# Editing a minibinder against a fimbrial protein

The target is a fimbrial protein from Gammaproteobacteria.

Target sequence: MIRLWLGLSLLAFSGALLAECELNSTQRSVDYLPVRPAERQQAGDKPVALPDKQFVLYVHCDKPQRIRLFFDSAYAQNGRFALGNHGEMNITAGQAVADDRDVMLVPVRSAGAPITAEAAKRSRIVLNQGIAFVQGEEIEASQLSVVLNVASMMESQAITDRVTYRGNLQIRVVTP

Starting binder: DEEDERFVALHTLKQVSGSEEALEKAKKMSLEELKKYIEEYEKKNNIKFETIPISMPEEKKKQ

This is the structural model for those sequences.
């Protein structure tokens, strides 16, 4: 009687504890200064490049797990990360560290996709796709950090200092 | 602005749930109810999700 009861309890607790990860960012938001009239005029018909913005994503899990990150935007347009109706963000990931080890990145099309692409130190972030982290094989880790770089461009003729241009980056942690 | 927040929240629910039934239910909710529903959905399904707003605000104001 008592032996069966204890065995059941241990299995239940183990299952519940394996699922916990947290995702945090060094920035709660990314904000640009308005583009000045002189800067718009200097650009002419060329896009205006906004200053690059960097921040770090942290994932902490209670136990080592495979960690993948997936990316989306509520403001996405034409399969791209938009900033207002006339701006676009190009986002790259790099400098990934898992449990104090430098790791490489592989783009993945879905949460359960096999690793088939070549690993790299940097990866472009693609809307509705993800990245996996490898060191030879796909890693299992309890701590992960990755640096995101946001490079934004805006059409110069559409820029004014009287409008807020909006976008976002939405990130989901997946533990396949 | 509440309409923008609702727009982002409904998109979030679509992405985390993949469920049209959940979206139809959510369209009937207040913004506060919707935010709570998403939080409960994420917790129940062990979903970890972060939204980072990105903007170039309008130039304003003087002191």
């Amino acid at each position: 009687m008592i032996r069966l009861w204890l065995g059941l309890s241990l299995l239940a607790f183990s299952g519940a504890l394996l699922a916990e990860c947290e995702l945090n960012s060094t920035q709660r938001s990314v904000d640009y200064l308005p583009v000045r009239p002189a800067e718009r005029q200097q650009a002419g018909d060329k896009p205006v490049a906004l200053p690059d913005k960097q921040f770090v994503l942290y994932v902490h899990c209670d136990k080592p797990q495979r960690i993948r990150l997936f990316f989306d935007s509520a403001y996405a347009q034409n399969g791209r990360f938009a900033l207002g109706n006339h701006g676009e963000m190009n986002i790259t990931a790099g400098q990934a560290v898992a449990d104090d080890r430098d790791v490489m990145l592989v783009p993945v099309r879905s949460a359960g996709a096999p690793i088939t692409a070549e690993a790299a130190k940097r990866s472009r972030i693609v809307l509705n796709q993800g990245i996996a982290f490898v060191q030879g094989e796909e890693i299992e880790a309890s701590q992960l950090s990755v640096v995101l770089n946001v490079a934004s461009m805006m059409e110069s003729q559409a820029i004014t200092d009287r409008v807020t241009y909006r976008g976002n980056l939405q990130i989901r942690v997946v533990t396949p | 602005d509440e309409e923008d927040e609702r727009f982002v929240a409904l998109h979030t629910l679509k992405q985390v749930s993949g469920s049209e039934e959940a979206l139809e239910k959510a369209k009937k909710m207040s913004l506060e109810e919707l935010k709570k529903y998403i939080e409960e959905y994420e917790k129940k399904n062990n979903i970890k999700f972060e939204t980072i707003p990105i903007s170039m605000p309008e130039e304003k104001k003087k002191q």

All structures and binding outcomes here are computed, not measured.

## The binder's strand and its flanking loops

The first step makes the binder edits S55N and P57A, and predicted binding is essentially unchanged. On the strand, N55 keeps the backbone hydrogen bonds to target V30 and Y32 but loses serine's bond to target D31. In the following loop, A57 adds a backbone bond to target Y32. The changes may offset each other, and the starting design remains the current lead.

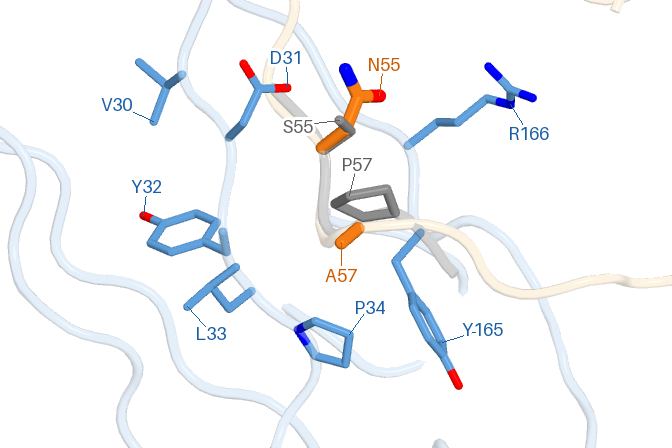
S55N and P57A beside target V30 to P34, with old side chains gray, new ones orange and target residues blue. Dashes in these pictures mark polar contacts in a single prediction; the text follows the consensus of the predictions, so the two can differ.

I47L with E50Q is predicted to weaken binding. Loop residue I47 rests against target R172, whereas leucine finds no stable partner. Q50 keeps the strand's contacts with target L23 and I171 and adds target S25, so the lost loop packing is a plausible cause, though the edits are not separated.

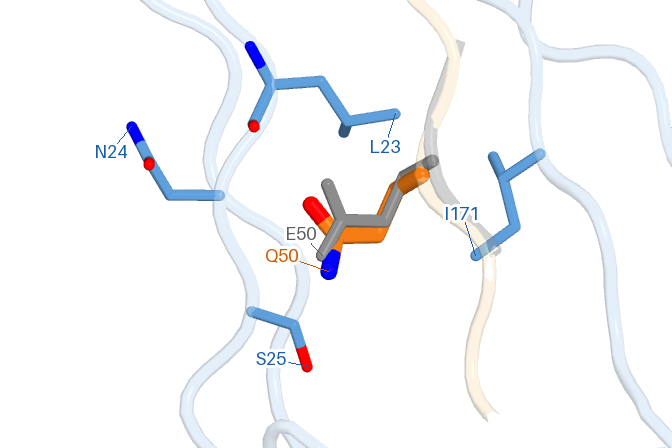
E50Q near target L23, S25 and I171.

The modelled interface deteriorates with T51V and I54V. Valine lacks the hydroxyl with which T51 bonds to target Q170. The shorter V54 still meets target V30, Y32 and M89, but may fill that hydrophobic site less fully. Neither strand position now packs against target N168.

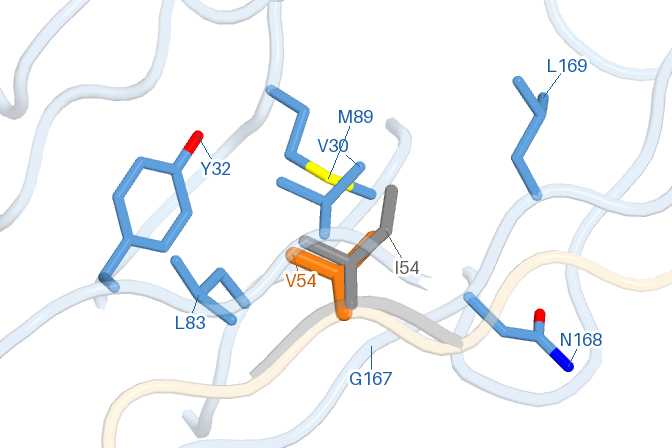
I54V among target V30, Y32 and M89.

E50I with E59K is predicted to strengthen binding, and this design becomes the current lead. I50 retains target L23 and now lays its side chain against target I171, already its backbone partner. A branched hydrocarbon probably suits these nonpolar neighbours better than a carboxylate. In the loop, K59 gives up target P34 but gains a backbone bond to target D161, so either edit may contribute.

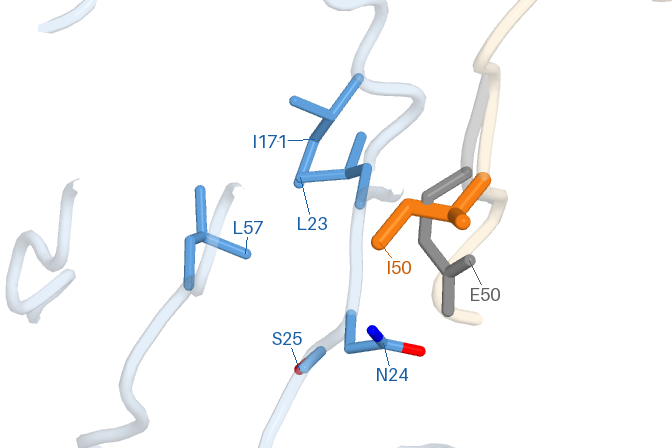
E50I beside target L23, L57 and I171.

Q15N and K59Y together weaken predicted binding. On the helix, N15 preserves the hydrogen bond to target D72. Y59, however, leaves target D161 to lie against target R162, which suggests that the missing backbone bond, or the missing positive charge near the aspartate, is the cost.

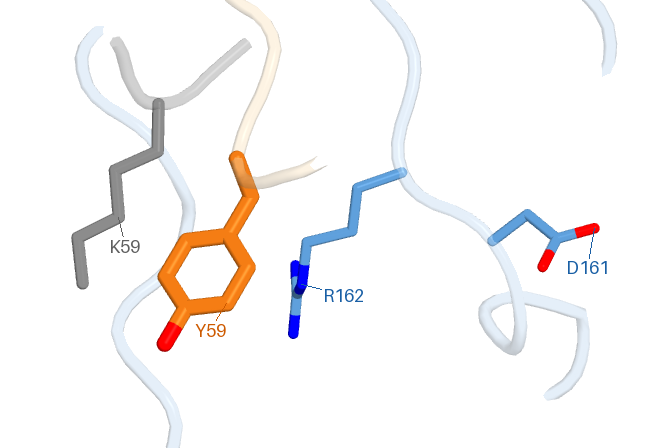
K59Y near target D161 and R162.

## The helix and the strand beside it

With H11Y and T51N, the modelled interface improves, and both edits join the current lead. On the helix, Y11 keeps histidine's hydrogen bond to target D72, exchanges the bond to target Q170 for packing, and covers target D72 through A74. On the strand, N51 bonds to target N168 as well as Q170. A broader ring and an amide both seem suited to this polar face, though their shares are unresolved.

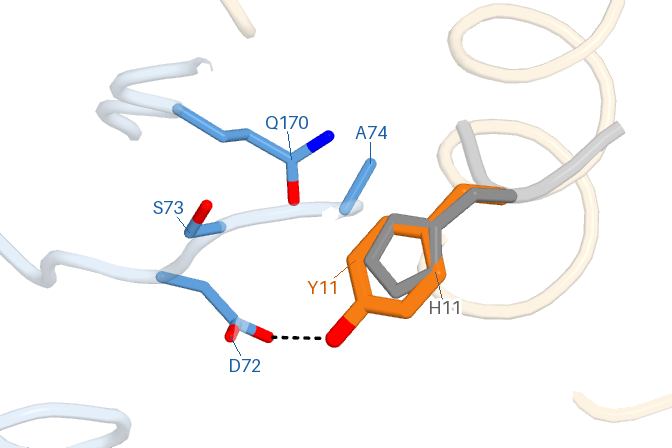
H11Y with target D72, S73, A74 and Q170.

Combining V8Q and I54Y is predicted to weaken binding sharply. Helix residue Q8 gains a hydrogen bond to target N168, but Y54 loses target Y32 and L169 while reaching target V150, and binder N51 lets go of target Q170. Tyrosine may be too bulky for the isoleucine site, or glutamine may disturb the neighbouring polar contacts.

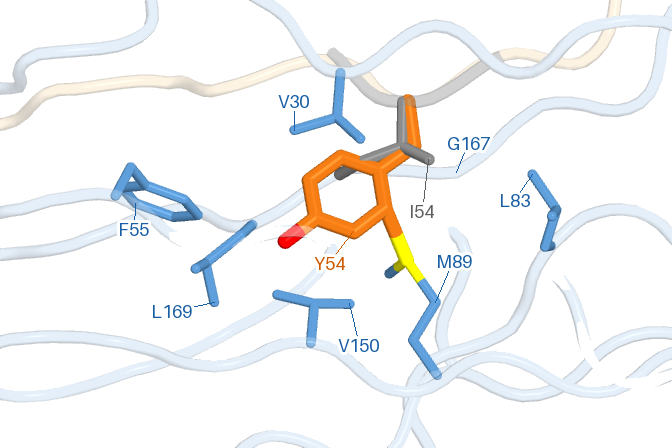
I54Y among target V30, M89, V150 and L169.

The next step, F7I with I50R, makes the modelled interface deteriorate. The helix's F7 spans target A74 and Y75, while isoleucine reaches only the latter. R50 keeps its backbone bond to target I171 but no longer packs against it, consistent with a preference for a nonpolar side chain here.

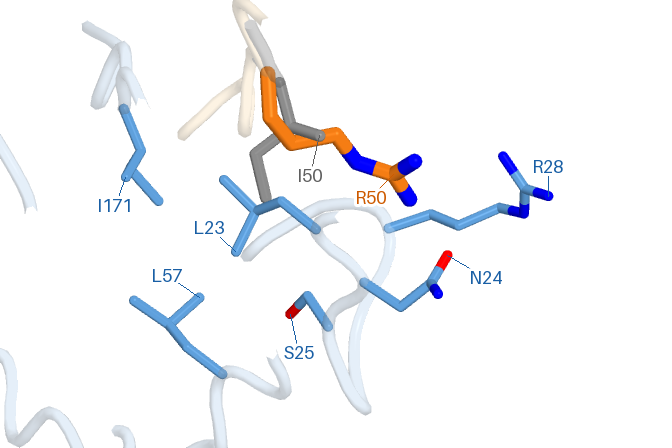
I50R near target L23, R28 and I171.

Predicted binding weakens greatly with D1L and V8K. Leucine removes the salt bridge between the binder's N terminus and target R166. K8 leaves target N168 for target A76 and the backbone of target A74. Other helix contacts rearrange too, suggesting that the long, charged lysine does not sit where valine does.

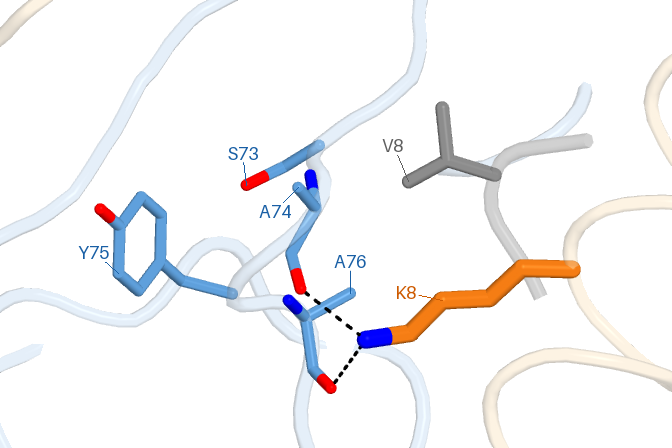
V8K near target S73 to A76, with the old binder overlaid on the new pose.

F7L with K48I causes a large deterioration in the modelled interface. L7 has no lasting contact with the target, and the binder shifts position. Strand residue 48 switches its backbone bond from target V173 to I171, previously the partner of binder I50. This looks like a slip in strand pairing, which either edit might encourage.

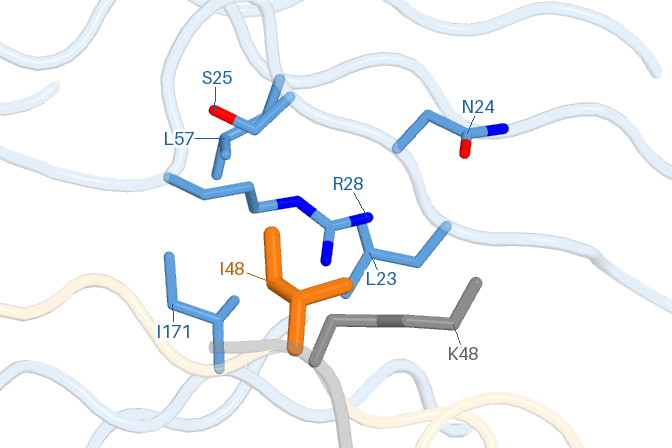
K48I near target L23, S25, R28 and I171, with the old binder overlaid on the new pose.

## The C-terminal loop, strand and helix face

E58D and K59E leave predicted binding about where it is, so the current lead stands. D58 stays against target R162 and V163, with a backbone bond to target V163 replacing one to T164. E59 trades target D161 for P34 and P37. This loop apparently accommodates more than one arrangement.

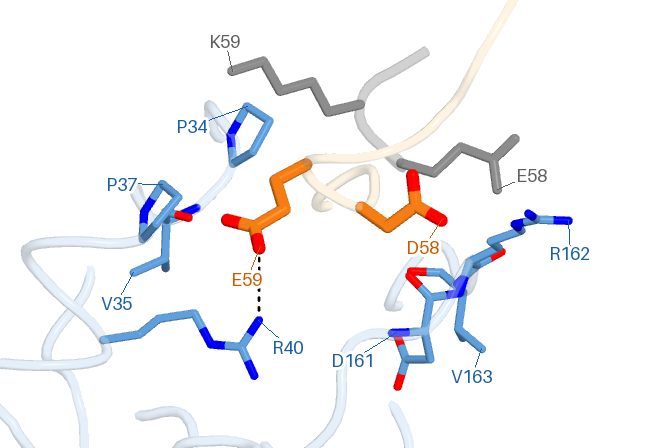
E58D and K59E near target P34, P37 and D161 to V163.

F7V with N51P is predicted to weaken binding. V7 retains target Y75 but loses A74. Proline gives up asparagine's hydrogen bonds to target N168 and Q170 and only grazes them. Its constrained backbone may also distort the strand, since binder I50 and I54 both lose packing.

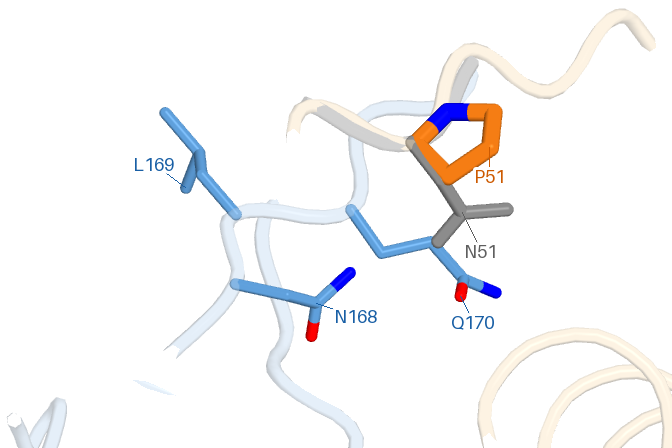
N51P opposite target N168, L169 and Q170.

The modelled interface holds roughly level with K48H and E58D, and neither edit is kept. H48 bonds to the backbone of target C21 in place of V173. D58 still lies against target R162 and V163, although the loop's bonds to target T164 and D161 disappear. The contacts do not explain why those losses cost so little.

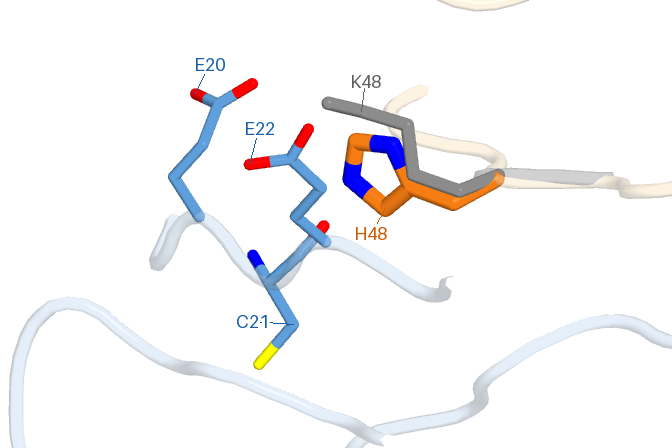
K48H beside target E20, C21 and E22.

F7N and Y11L weaken predicted binding severely. N7 merely brushes target A74 and loses Y75. L11 covers the same target residues as tyrosine but cannot make its hydrogen bond to target D72. Binder D1, D4 and V8 also lose contacts, so removing both aromatic rings probably loosens the helix's seating.

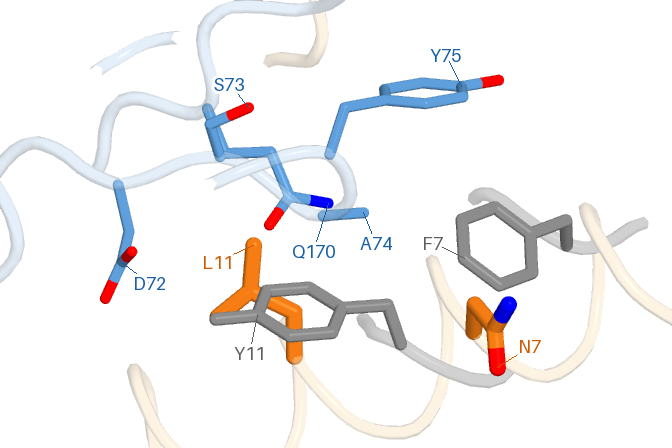
Y11L and F7N near target D72 to Y75 and Q170.

## The middle of the strand and its helix neighbour

F49I with P53S improves the modelled interface, giving a new current lead. I49 meets target Q170 and R172 just as phenylalanine does. S53 keeps the backbone bond to target V30 and adds one to target R28, against which binder I50 and I52 now pack. Serine supplies the backbone NH that proline lacks, a likely reason for the gain, although the edit is not tested alone.

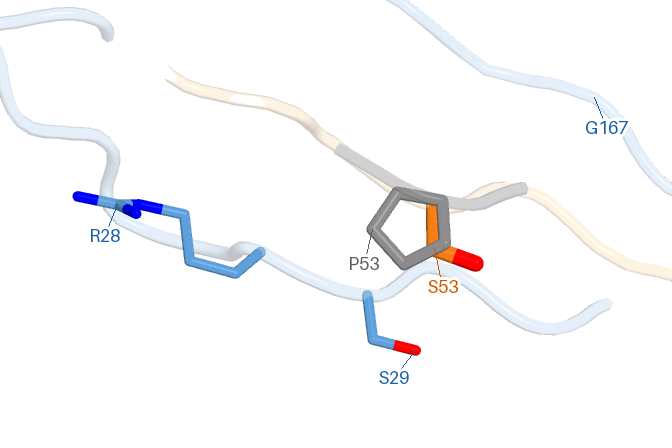
P53S near target R28, S29 and G167.

F7W with I49V makes no appreciable difference to predicted binding, and the current lead is retained. W7 stays against target Y75 and hydrogen-bonds to the backbone of target A74. V49 still reaches target Q170 and R172, while binder I54 loses some packing. The new side chains appear to be adequate substitutes.

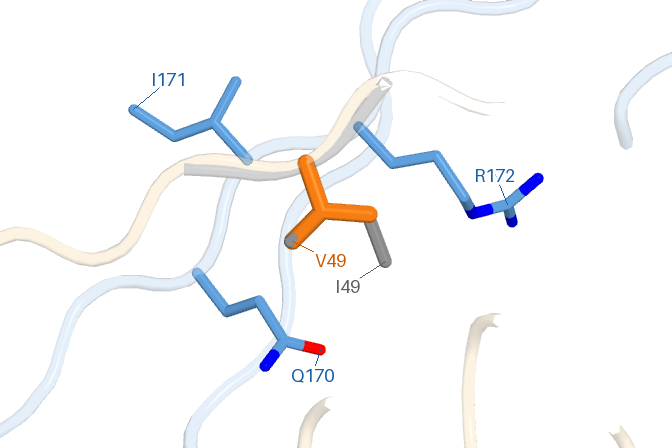
I49V beside target Q170, I171 and R172.

## The whole interface

The best design carries H11Y, F49I, E50I, T51N, P53S and E59K. Its interface is confidently modelled, and its predicted binding is far stronger than the starting design's.

Final binder: DEEDERFVALYTLKQVSGSEEALEKAKKMSLEELKKYIEEYEKKNNIKIINISISMPEKKKKQ

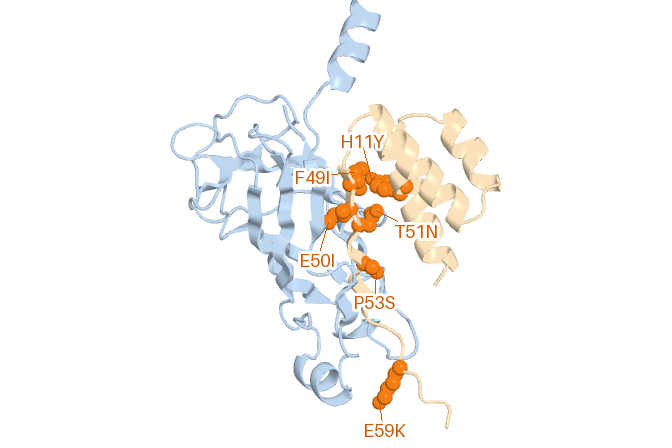
The final complex, with the target pale blue, the binder pale orange and side chains that differ from the start as orange spheres.

The predictions favor a binder strand paired along both edges. Binder positions 48, 50, 52, 54 and 56 make backbone bonds along the target strand from V173 to Y165, while 53 and 55 pair with target R28, V30 and Y32. Hydrophobic side chains at binder I50, I52, I54 and M56 supply much of the packing, although 52 and 56 are never edited. Position 51 does best with asparagine bonding to target N168 and Q170, and position 49 accepts isoleucine or valine.

On the binder's helix, the models favor an aromatic ring at 7 against target A74 and Y75, a compact valine at 8, and tyrosine at 11 bonding to target D72. Acidic residues near the binder's N terminus complement target R166. The binder's C-terminal loop is more tolerant, accepting either charge at 59.

Because every step pairs its edits, the cautions about single positions are inferences. In the binder, the predictions argue against proline within the strand, non-aromatic residues at 7, long polar side chains at 8, charge at 50, and either shrinking I54 to valine or enlarging it to tyrosine.